# Changing a nanobody's interface with an actinomycete acetyltransferase

The starting design is a 122-residue nanobody that rests all three CDR loops against its target, a ribosomal protein N-acetylase from Actinomycetes. Every structure and binding effect here is computed rather than measured.

Target sequence: MTTRHIEGPVALSGRSVLLREFTLADLDGVRGLVGDDRVTHFLSFTARSEEQSRELLRTIVEEARRRPRTEYYLAVTPQEQVDPTGSDKVVGITRLQRTHPHSGRLVYAIAHAYQGRGYARDAVRTVLDFAFGQLGLHRVTAAVGPDNRAGLALVERVGFTREGVLRDHVHTNGAWRDSVLYSMLAPEWRTAREA

Starting nanobody, numbered sequentially: EVQLVESGGGLVQPGGSLRLSCAASGFTRGNPFFSWVRQAPGKGLEWVADILYRSGITYYVDSVKGRFTISRDNAKKSLYLQMNSLRAEDTAVYYCARVKNITTRTTEIDHRGQGTLVTVSS

In silico complex, binder last:
């Protein structure tokens, strides 16, 4: 029996983060992520204007409603015990894109002011549990900029395997950039998450 | 100790309304997700509605959208399910549940109450 009795909304509890669906009320949080060059430097997309951020958010909400759903954008928010203000602040974004029936591509970003707190690692681990457990994927990839030493360390620490360099993989902030391609397989994740 | 106590069930005609209540005790403020689930006679558990504690965001199974409303009263430490436009297929035992994730309805339940019966019949 599958674990997908309800197709649609996703909310996932990590150790320090809670991942949830975006709503149109999340515009300010999205702008703080995709309008900040320090964050978008390592991403495959940017949205510098308010209108670009609003269009991205609209697309995110629309993709969450598609059947079959292939895009899982989830807002990263701190758990209450980590941020007891009671604020439901969007501090990051994850995107799990189903690229083939058994494969997905993971992208993530954490707002600059919230980096260095373990949120990215917890968000990635939380999404991998969803990808391999709930969606039943076999393979998840992540592409990391070669100059993004923190990102390289994070994916390796989570247990991803390096596959190689994709030359001129993305065009961001006016330049073509290489990516280091990493992957995680479902059996590897089952072992890694227990460690 | 965590306790969940449901109430408000009963017999109602099709098209009628009921409001279910769930008194929650022994929980800390940090519990992130609560749900209503139901079990029709001879069937398995079915997820009905969720509420995310912090954001107040709610989710519903398609069959109840527009008819049911989940809510929370922090002062009374209570959860509610307002059920309008009830149909015969809504007949079930309704349970208030604490869940780990909103992705799988029955495997993520930490705790649930003993349930309250709702019968929708002419």
């Amino acid at each position: 029996m599958t674990t997908r009795h309800i197709e649609g909304p996703v909310a996932l509890s990590g150790r320090s983060v809670l991942l949830r669906e975006f709503t149109l009320a999340d515009l300010d949080g999205v702008r703080g992520l995709v309008g900040d060059d320090r964050v978008t430097h390592f991403l495959s997309f940017t949205a510098r204007s308010e209108e670009q951020s609003r269009e991205l958010l609209r697309t995110i909400v629309e993709e969450a409603r598609r059947r079959p759903r292939t895009e899982y954008y989830l807002a990263v928010t701190p758990q209450e015990q980590v941020d007891p203000t009671g604020s439901d602040k969007v501090v990051g974004i994850t995107r799990l894109q189903r690229t083939h029936p058994h494969s997905g591509r993971l992208v993530y970003a954490i707002a600059h002011a919230y980096q260095g707190r373990g949120y990215a690692r917890d968000a990635v681990r939380t999404v991998l549990d969803f990808a391999f457990g709930q969606l039943g994927l076999h393979r998840v990839t992540a592409a990391v900029g070669p100059d993004n030493r923190a990102g390289l360390a994070l994916v390796e620490r989570v247990g991803f395997t390096r596959e190689g360099v994709l030359r001129d993989h993305v065009h961001t902030n006016g330049a073509w950039r290489d990516s280091v391609l990493y992957s995680m397989l479902a059996p590897e994740w089952r072992t890694a998450r227990e460690a | 100790e965590v306790q969940l106590v449901e109430s408000g069930g009963g017999l109602v005609q099709p098209g009628g309304s009921l409001r279910l209540s769930c008194a929650a005790s022994g929980f800390t403020r940090g519990n992130p997700f609560f749900s209503w689930v139901r079990q029709a006679p001879g069937k398995g558990l079915e997820w009905v509605a969720d509420i995310l504690y912090r954001s107040g965001i709610t989710y519903y199974v398609d069959s109840v959208k527009g008819r049911f409303t989940i809510s929370r009263d922090n002062a009374k430490k209570s959860l509610y399910l307002q059920m309008n436009s009830l149909r015969a297929e809504d007949t079930a035992v309704y349970y208030c549940a604490r869940v780990k994730n909103i992705t799988t309805r029955t495997t993520e339940i930490d705790h649930r109450g003993q349930g309250t019966l709702v019968t929708v019949s002419s």

In CDR1, Phe33 covers the target's Ala11, Leu12 and Leu18, while Arg29 forms a salt bridge with target Glu80. CDR2 lies over target Arg20, and its Arg54 hydrogen-bonds to the target backbone at Pro78, Gln79, Asp83 and Ser87. CDR3 follows the target strand from Val10 to Ser13 and reaches Gln134 on a helix.

Each step changes the parent sequence, meaning the best design so far, and only improvements are carried forward.

## Step 1: L52V

Is L52V likely to strengthen binding? No, it is predicted to weaken it. Leu52 in CDR2 rests against the target's Ala11 and Arg20, whereas valine only grazes target Leu18 and seems too short for the gap. Binder Arg54 also loses its hydrogen bond to target Asp83.

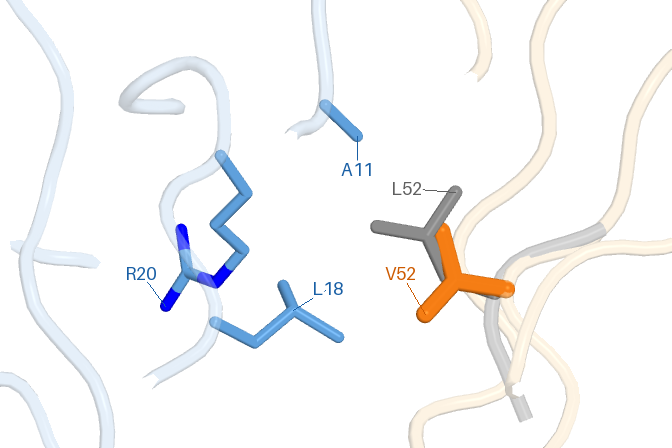
L52V beside target Ala11, Leu18 and Arg20, with the old side chain gray, the new one orange and target residues blue. Only one of the repeated predictions is pictured each time, with dashes for its possible hydrogen bonds; a bond that most other predictions lack is treated as absent in the text.

## Step 2: I102E

True or false: I102E binds less tightly than the parent sequence. True, far less tightly in the prediction. Ile102 in CDR3 lies against target Ala11 and pairs with its backbone. The variant has no reliable pose, perhaps because burying a charge there is costly.

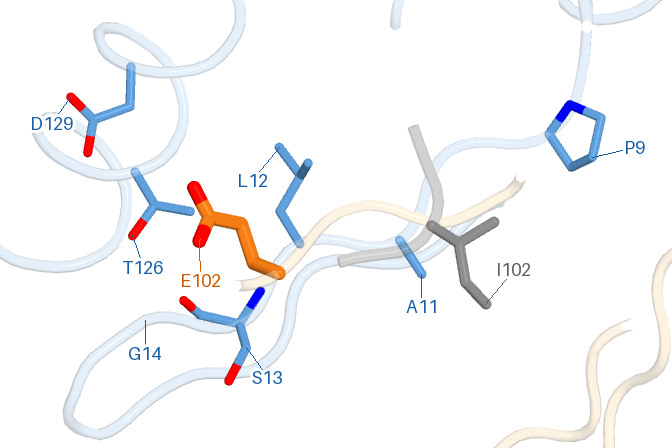
I102E overlaid on the parent pose, near target Pro9, Ala11 and Asp129.

## Step 3: G30H

Would you expect G30H to loosen the nanobody's hold? Yes, the modelled hold loosens. Gly30 in CDR1 just brushes target Glu80. Histidine finds no lasting partner, and binder Leu52 slips off target Ala11, suggesting that the added bulk disturbs how the loops sit.

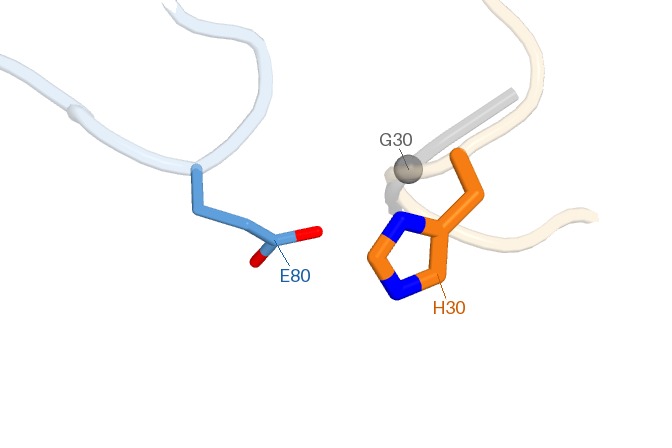
G30H beside target Glu80.

## Step 4: I57M

Suppose someone swaps in I57M. Is that an upgrade for binding? No, it is a predicted downgrade. Ile57 in CDR2 leans on target Arg20, and methionine keeps that contact while adding target Thr23. The contacts do not explain the loss.

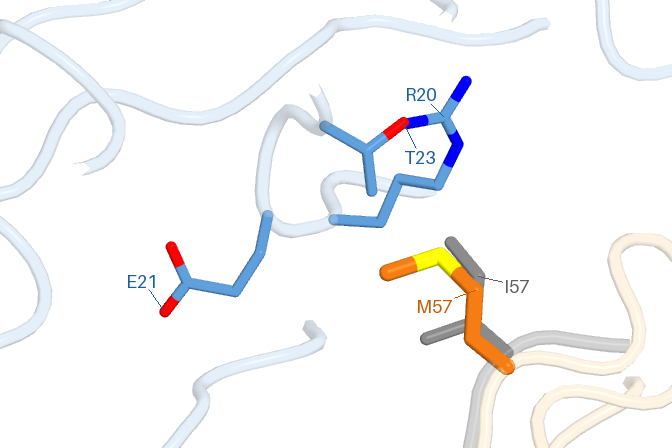
I57M with target Arg20, Glu21 and Thr23.

## Step 5: K100L

Does K100L enhance affinity over the parent sequence? No, computed affinity is greatly diminished. Lys100 in CDR3 only skims target Ser13, yet the leucine variant cannot be placed with confidence. So faint a contact does not account for so large an effect.

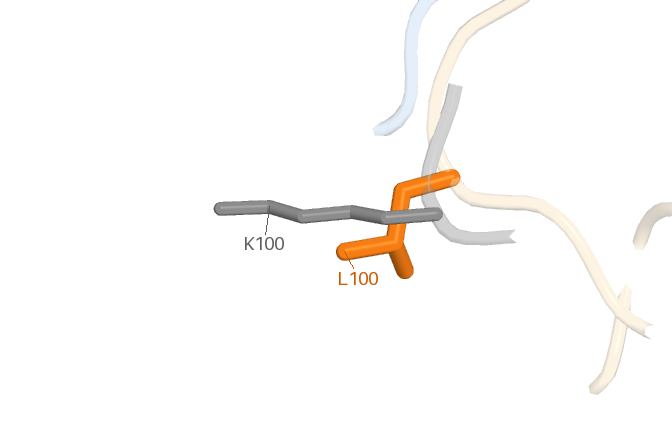
K100L, with no target residue close enough to be drawn.

## Step 6: T103E

For binding, is T103E an improvement or a regression? A large predicted regression. Thr103 in CDR3 touches target Val10 and hydrogen-bonds to target Gln134. Glutamate yields no dependable pose, and may be too long and too charged for this spot between strand and helix.

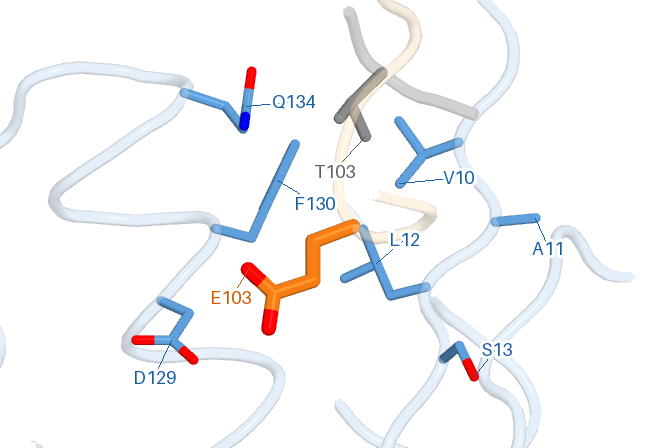
T103E overlaid on the parent pose, near target Val10, Phe130 and Gln134.

## Step 7: N101L

Is N101L likely to strengthen binding? No, it is expected to weaken it severely. Asn101 in CDR3 sits against target Leu12 and hydrogen-bonds to the backbone of target Ser13. Leucine's side chain cannot make that bond, which may be why no clear pose emerges.

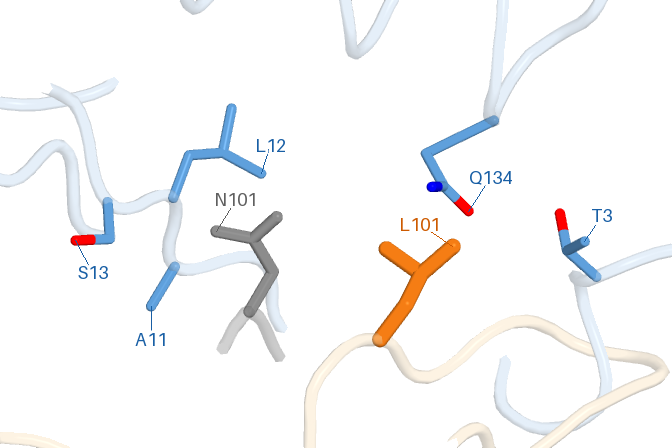
N101L overlaid on the parent pose, near target Ala11, Leu12 and Ser13.

## Step 8: I102D

True or false: I102D binds less tightly than the parent sequence. True, by a wide predicted margin. Isoleucine's fit against target Ala11 gives way to an uncertain placement. The shorter acid fails as glutamate does, so excess length alone is an unlikely cause.

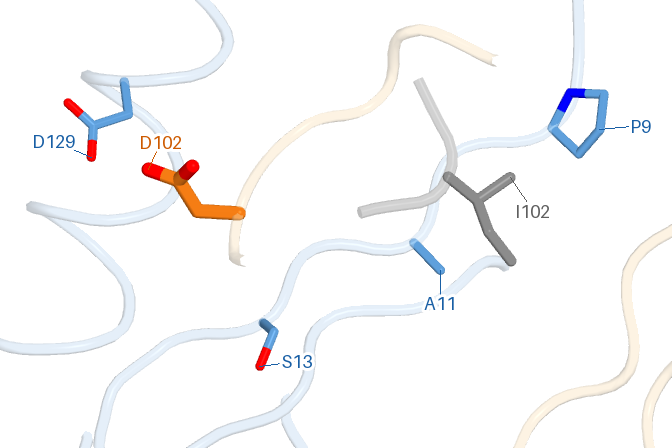
I102D overlaid on the parent pose, near target Pro9, Ala11, Ser13 and Asp129.

## Step 9: G30D

Would you expect G30D to loosen the hold? Yes, the computed hold loosens sharply. Glycine's light touch on target Glu80 becomes an equally light one on target Gln81. As with histidine, the loop may miss glycine's small size and flexibility, and repulsion from Glu80 could add to the cost.

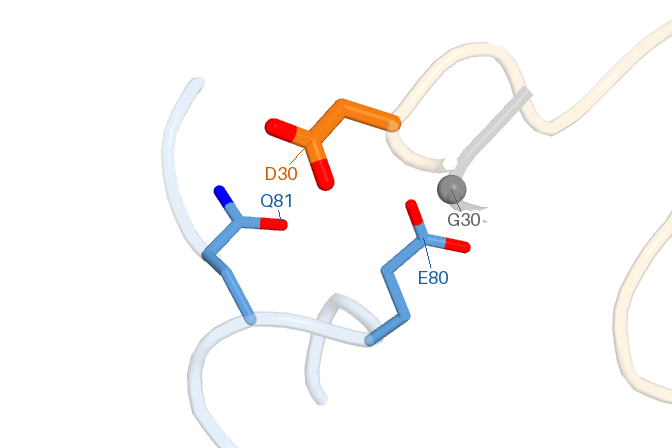
G30D with target Glu80 and Gln81.

## Step 10: N101Q

Suppose N101Q goes in. Is that an upgrade? No, it is a steep downgrade in predicted binding, with no trustworthy pose. Glutamine keeps the amide but carries it farther out. Together with N101L, this suggests that bonding to target Ser13 takes both asparagine's chemistry and its length.

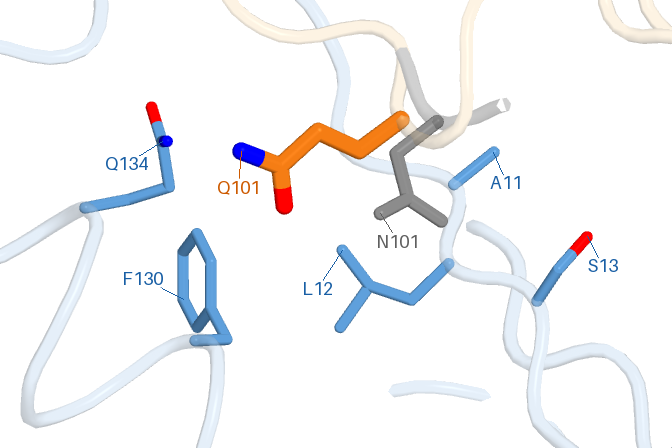
N101Q with target Leu12, Ser13, Phe130 and Gln134.

## Step 11: I102Q

Does I102Q show enhanced affinity over the parent sequence? No, modelled affinity is much diminished, and the pose is unresolved. Glutamine is neutral, so charge cannot be the whole problem here. All three polar replacements point to a need for hydrophobic packing on target Ala11.

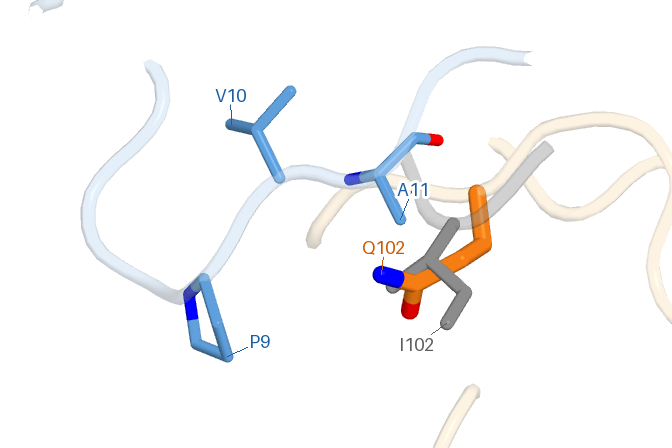
I102Q with target Pro9, Val10 and Ala11.

## Step 12: F33T

Is F33T an improvement or a regression? A major regression in predicted binding. The Phe33 ring spans the target's Ala11, Leu12 and Leu18. Small, polar threonine probably leaves this hydrophobic patch uncovered, and the variant finds no convincing placement.

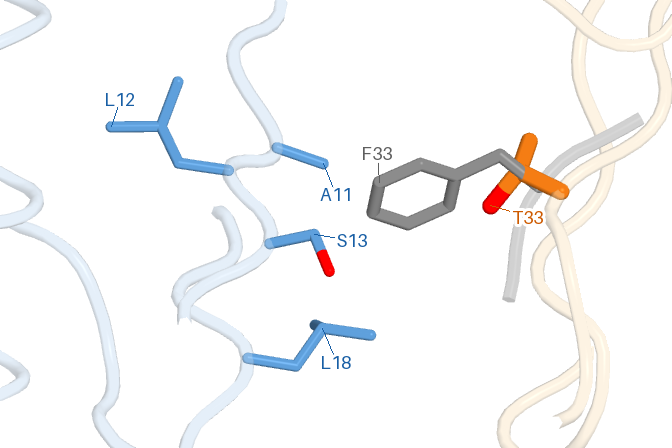
F33T overlaid on the parent pose, near target Ala11, Leu12 and Leu18.

## Step 13: T104G

Is T104G likely to strengthen binding? Yes, it is predicted to, and the change joins the parent sequence. Thr104 in CDR3 contacts target Gln134, whereas glycine lightly meets the target's Glu7 and Pro9. Losing the side chain may let CDR3 settle closer to that target loop.

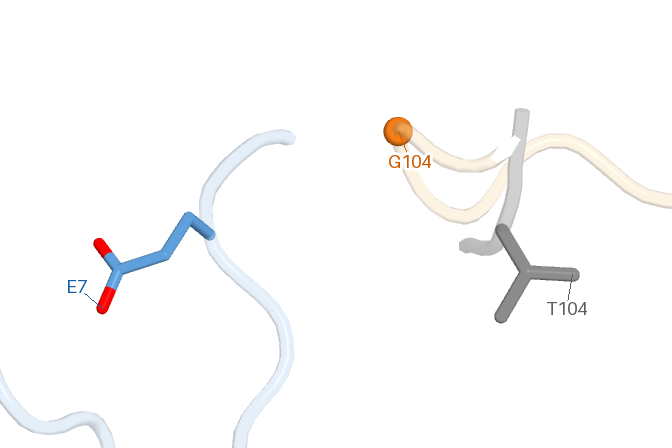
T104G near target Glu7, with the old binder overlaid on the new pose.

## Step 14: Y59N

True or false: Y59N binds less tightly than the new parent sequence. True, predicted binding is far weaker. Tyr59 in CDR2 lies against the target's Pro9 and Glu21, while asparagine hardly reaches Pro9. The pose shifts: binder Lys100 gains hydrogen bonds to target Ser13, but binder Ile57 leaves target Arg20. The ring probably helps seat CDR2.

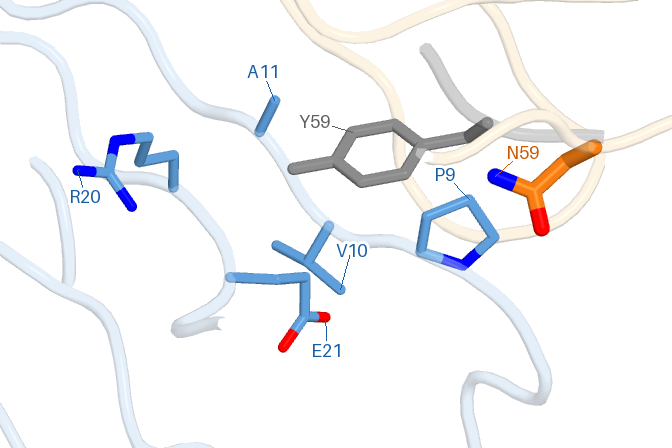
Y59N with target Pro9, Arg20 and Glu21.

## Step 15: T103V

Would you expect T103V to loosen the hold? No, the modelled hold is about the same, and threonine stays. In the current parent, Thr103 nestles against the target's Ile6, Phe130 and Gln134, and valine keeps Ile6 and Gln134. Set beside T103E, this suggests that a compact shape matters more than the hydroxyl.

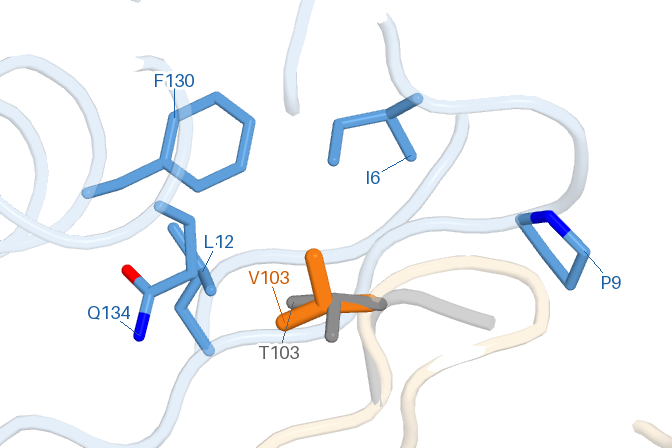
T103V with target Ile6, Phe130 and Gln134.

## Step 16: P32A

Suppose someone swaps in P32A. Is that an upgrade for binding? Yes, a predicted upgrade, and it is kept. Pro32 in CDR1 presses on target Leu18, which alanine only brushes. Binder Arg54 trades packing against target Glu80 for a hydrogen bond to its backbone, and gains contact with target Gln81 and Ser87. Binder Trp47 and Tyr59 lose target Pro9 and Glu21, respectively. The benefit may be indirect, with a less rigid CDR1 letting Arg54 seat better.

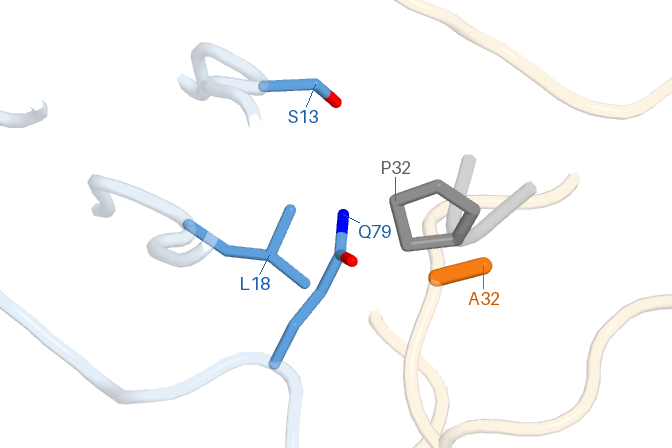
P32A with target Ser13, Leu18 and Gln79.

## Step 17: T107R

Does T107R enhance affinity over the parent sequence? Yes, computed affinity is enhanced, and the change is kept. Thr107 in CDR3 has no stable target contact. Arginine just reaches target Pro9, and binder Ile102 now rests on that proline too. The gain may come from this closer seating, since no salt bridge appears.

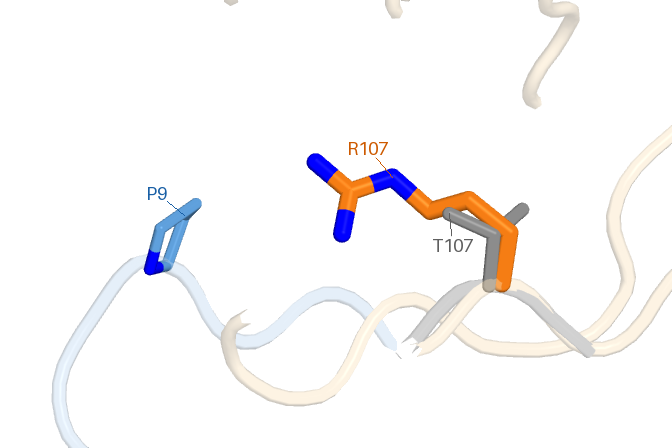
T107R beside target Pro9.

## The resulting design: P32A/T104G/T107R

The best design overall carries P32A/T104G/T107R and is predicted to bind far better than the start.

Final sequence: EVQLVESGGGLVQPGGSLRLSCAASGFTRGNAFFSWVRQAPGKGLEWVADILYRSGITYYVDSVKGRFTISRDNAKKSLYLQMNSLRAEDTAVYYCARVKNITGRTREIDHRGQGTLVTVSS

In its confidently modelled interface, the binder's Lys100, Ile102 and Gly104 pair backbone to backbone with the target's Ser13, Ala11 and Pro9, respectively, much like an added strand.

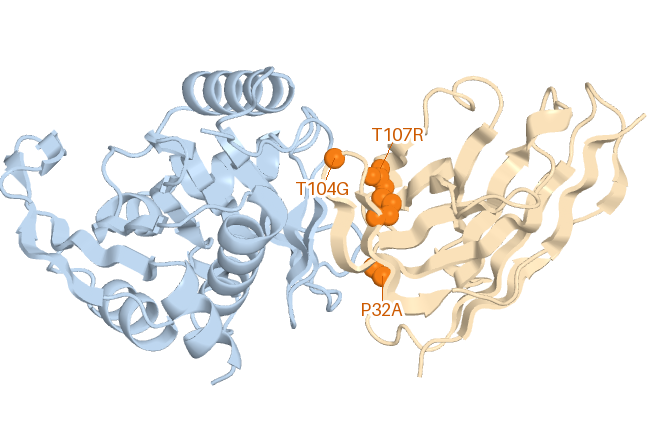
The whole final complex, with the target pale blue, the binder pale orange and the changed side chains as orange spheres.

## What this target wants from a binder

The predictions favor a CDR3 that runs closely along the target from Pro9 to Ser13. On the binder, that means keeping Lys100, a short amide at 101, hydrophobic isoleucine at 102, compact threonine or valine at 103, glycine at 104 and arginine at 107.

In the other loops, they favor aromatic rings at binder positions 33 and 59, covering the target's Ala11, Leu12 and Leu18 patch and its Pro9, respectively. Binder Leu52 and Ile57 suit target Arg20, and small Gly30 and Ala32 suit CDR1. Binder Arg54 bonds to the target backbone from Pro78 to Glu80, though no step tests it directly.

The predictions argue against acidic or polar replacements at 102, glutamate at 103, leucine at 100, leucine or glutamine at 101, added bulk at 30, methionine at 57, and smaller side chains at 33, 52 or 59.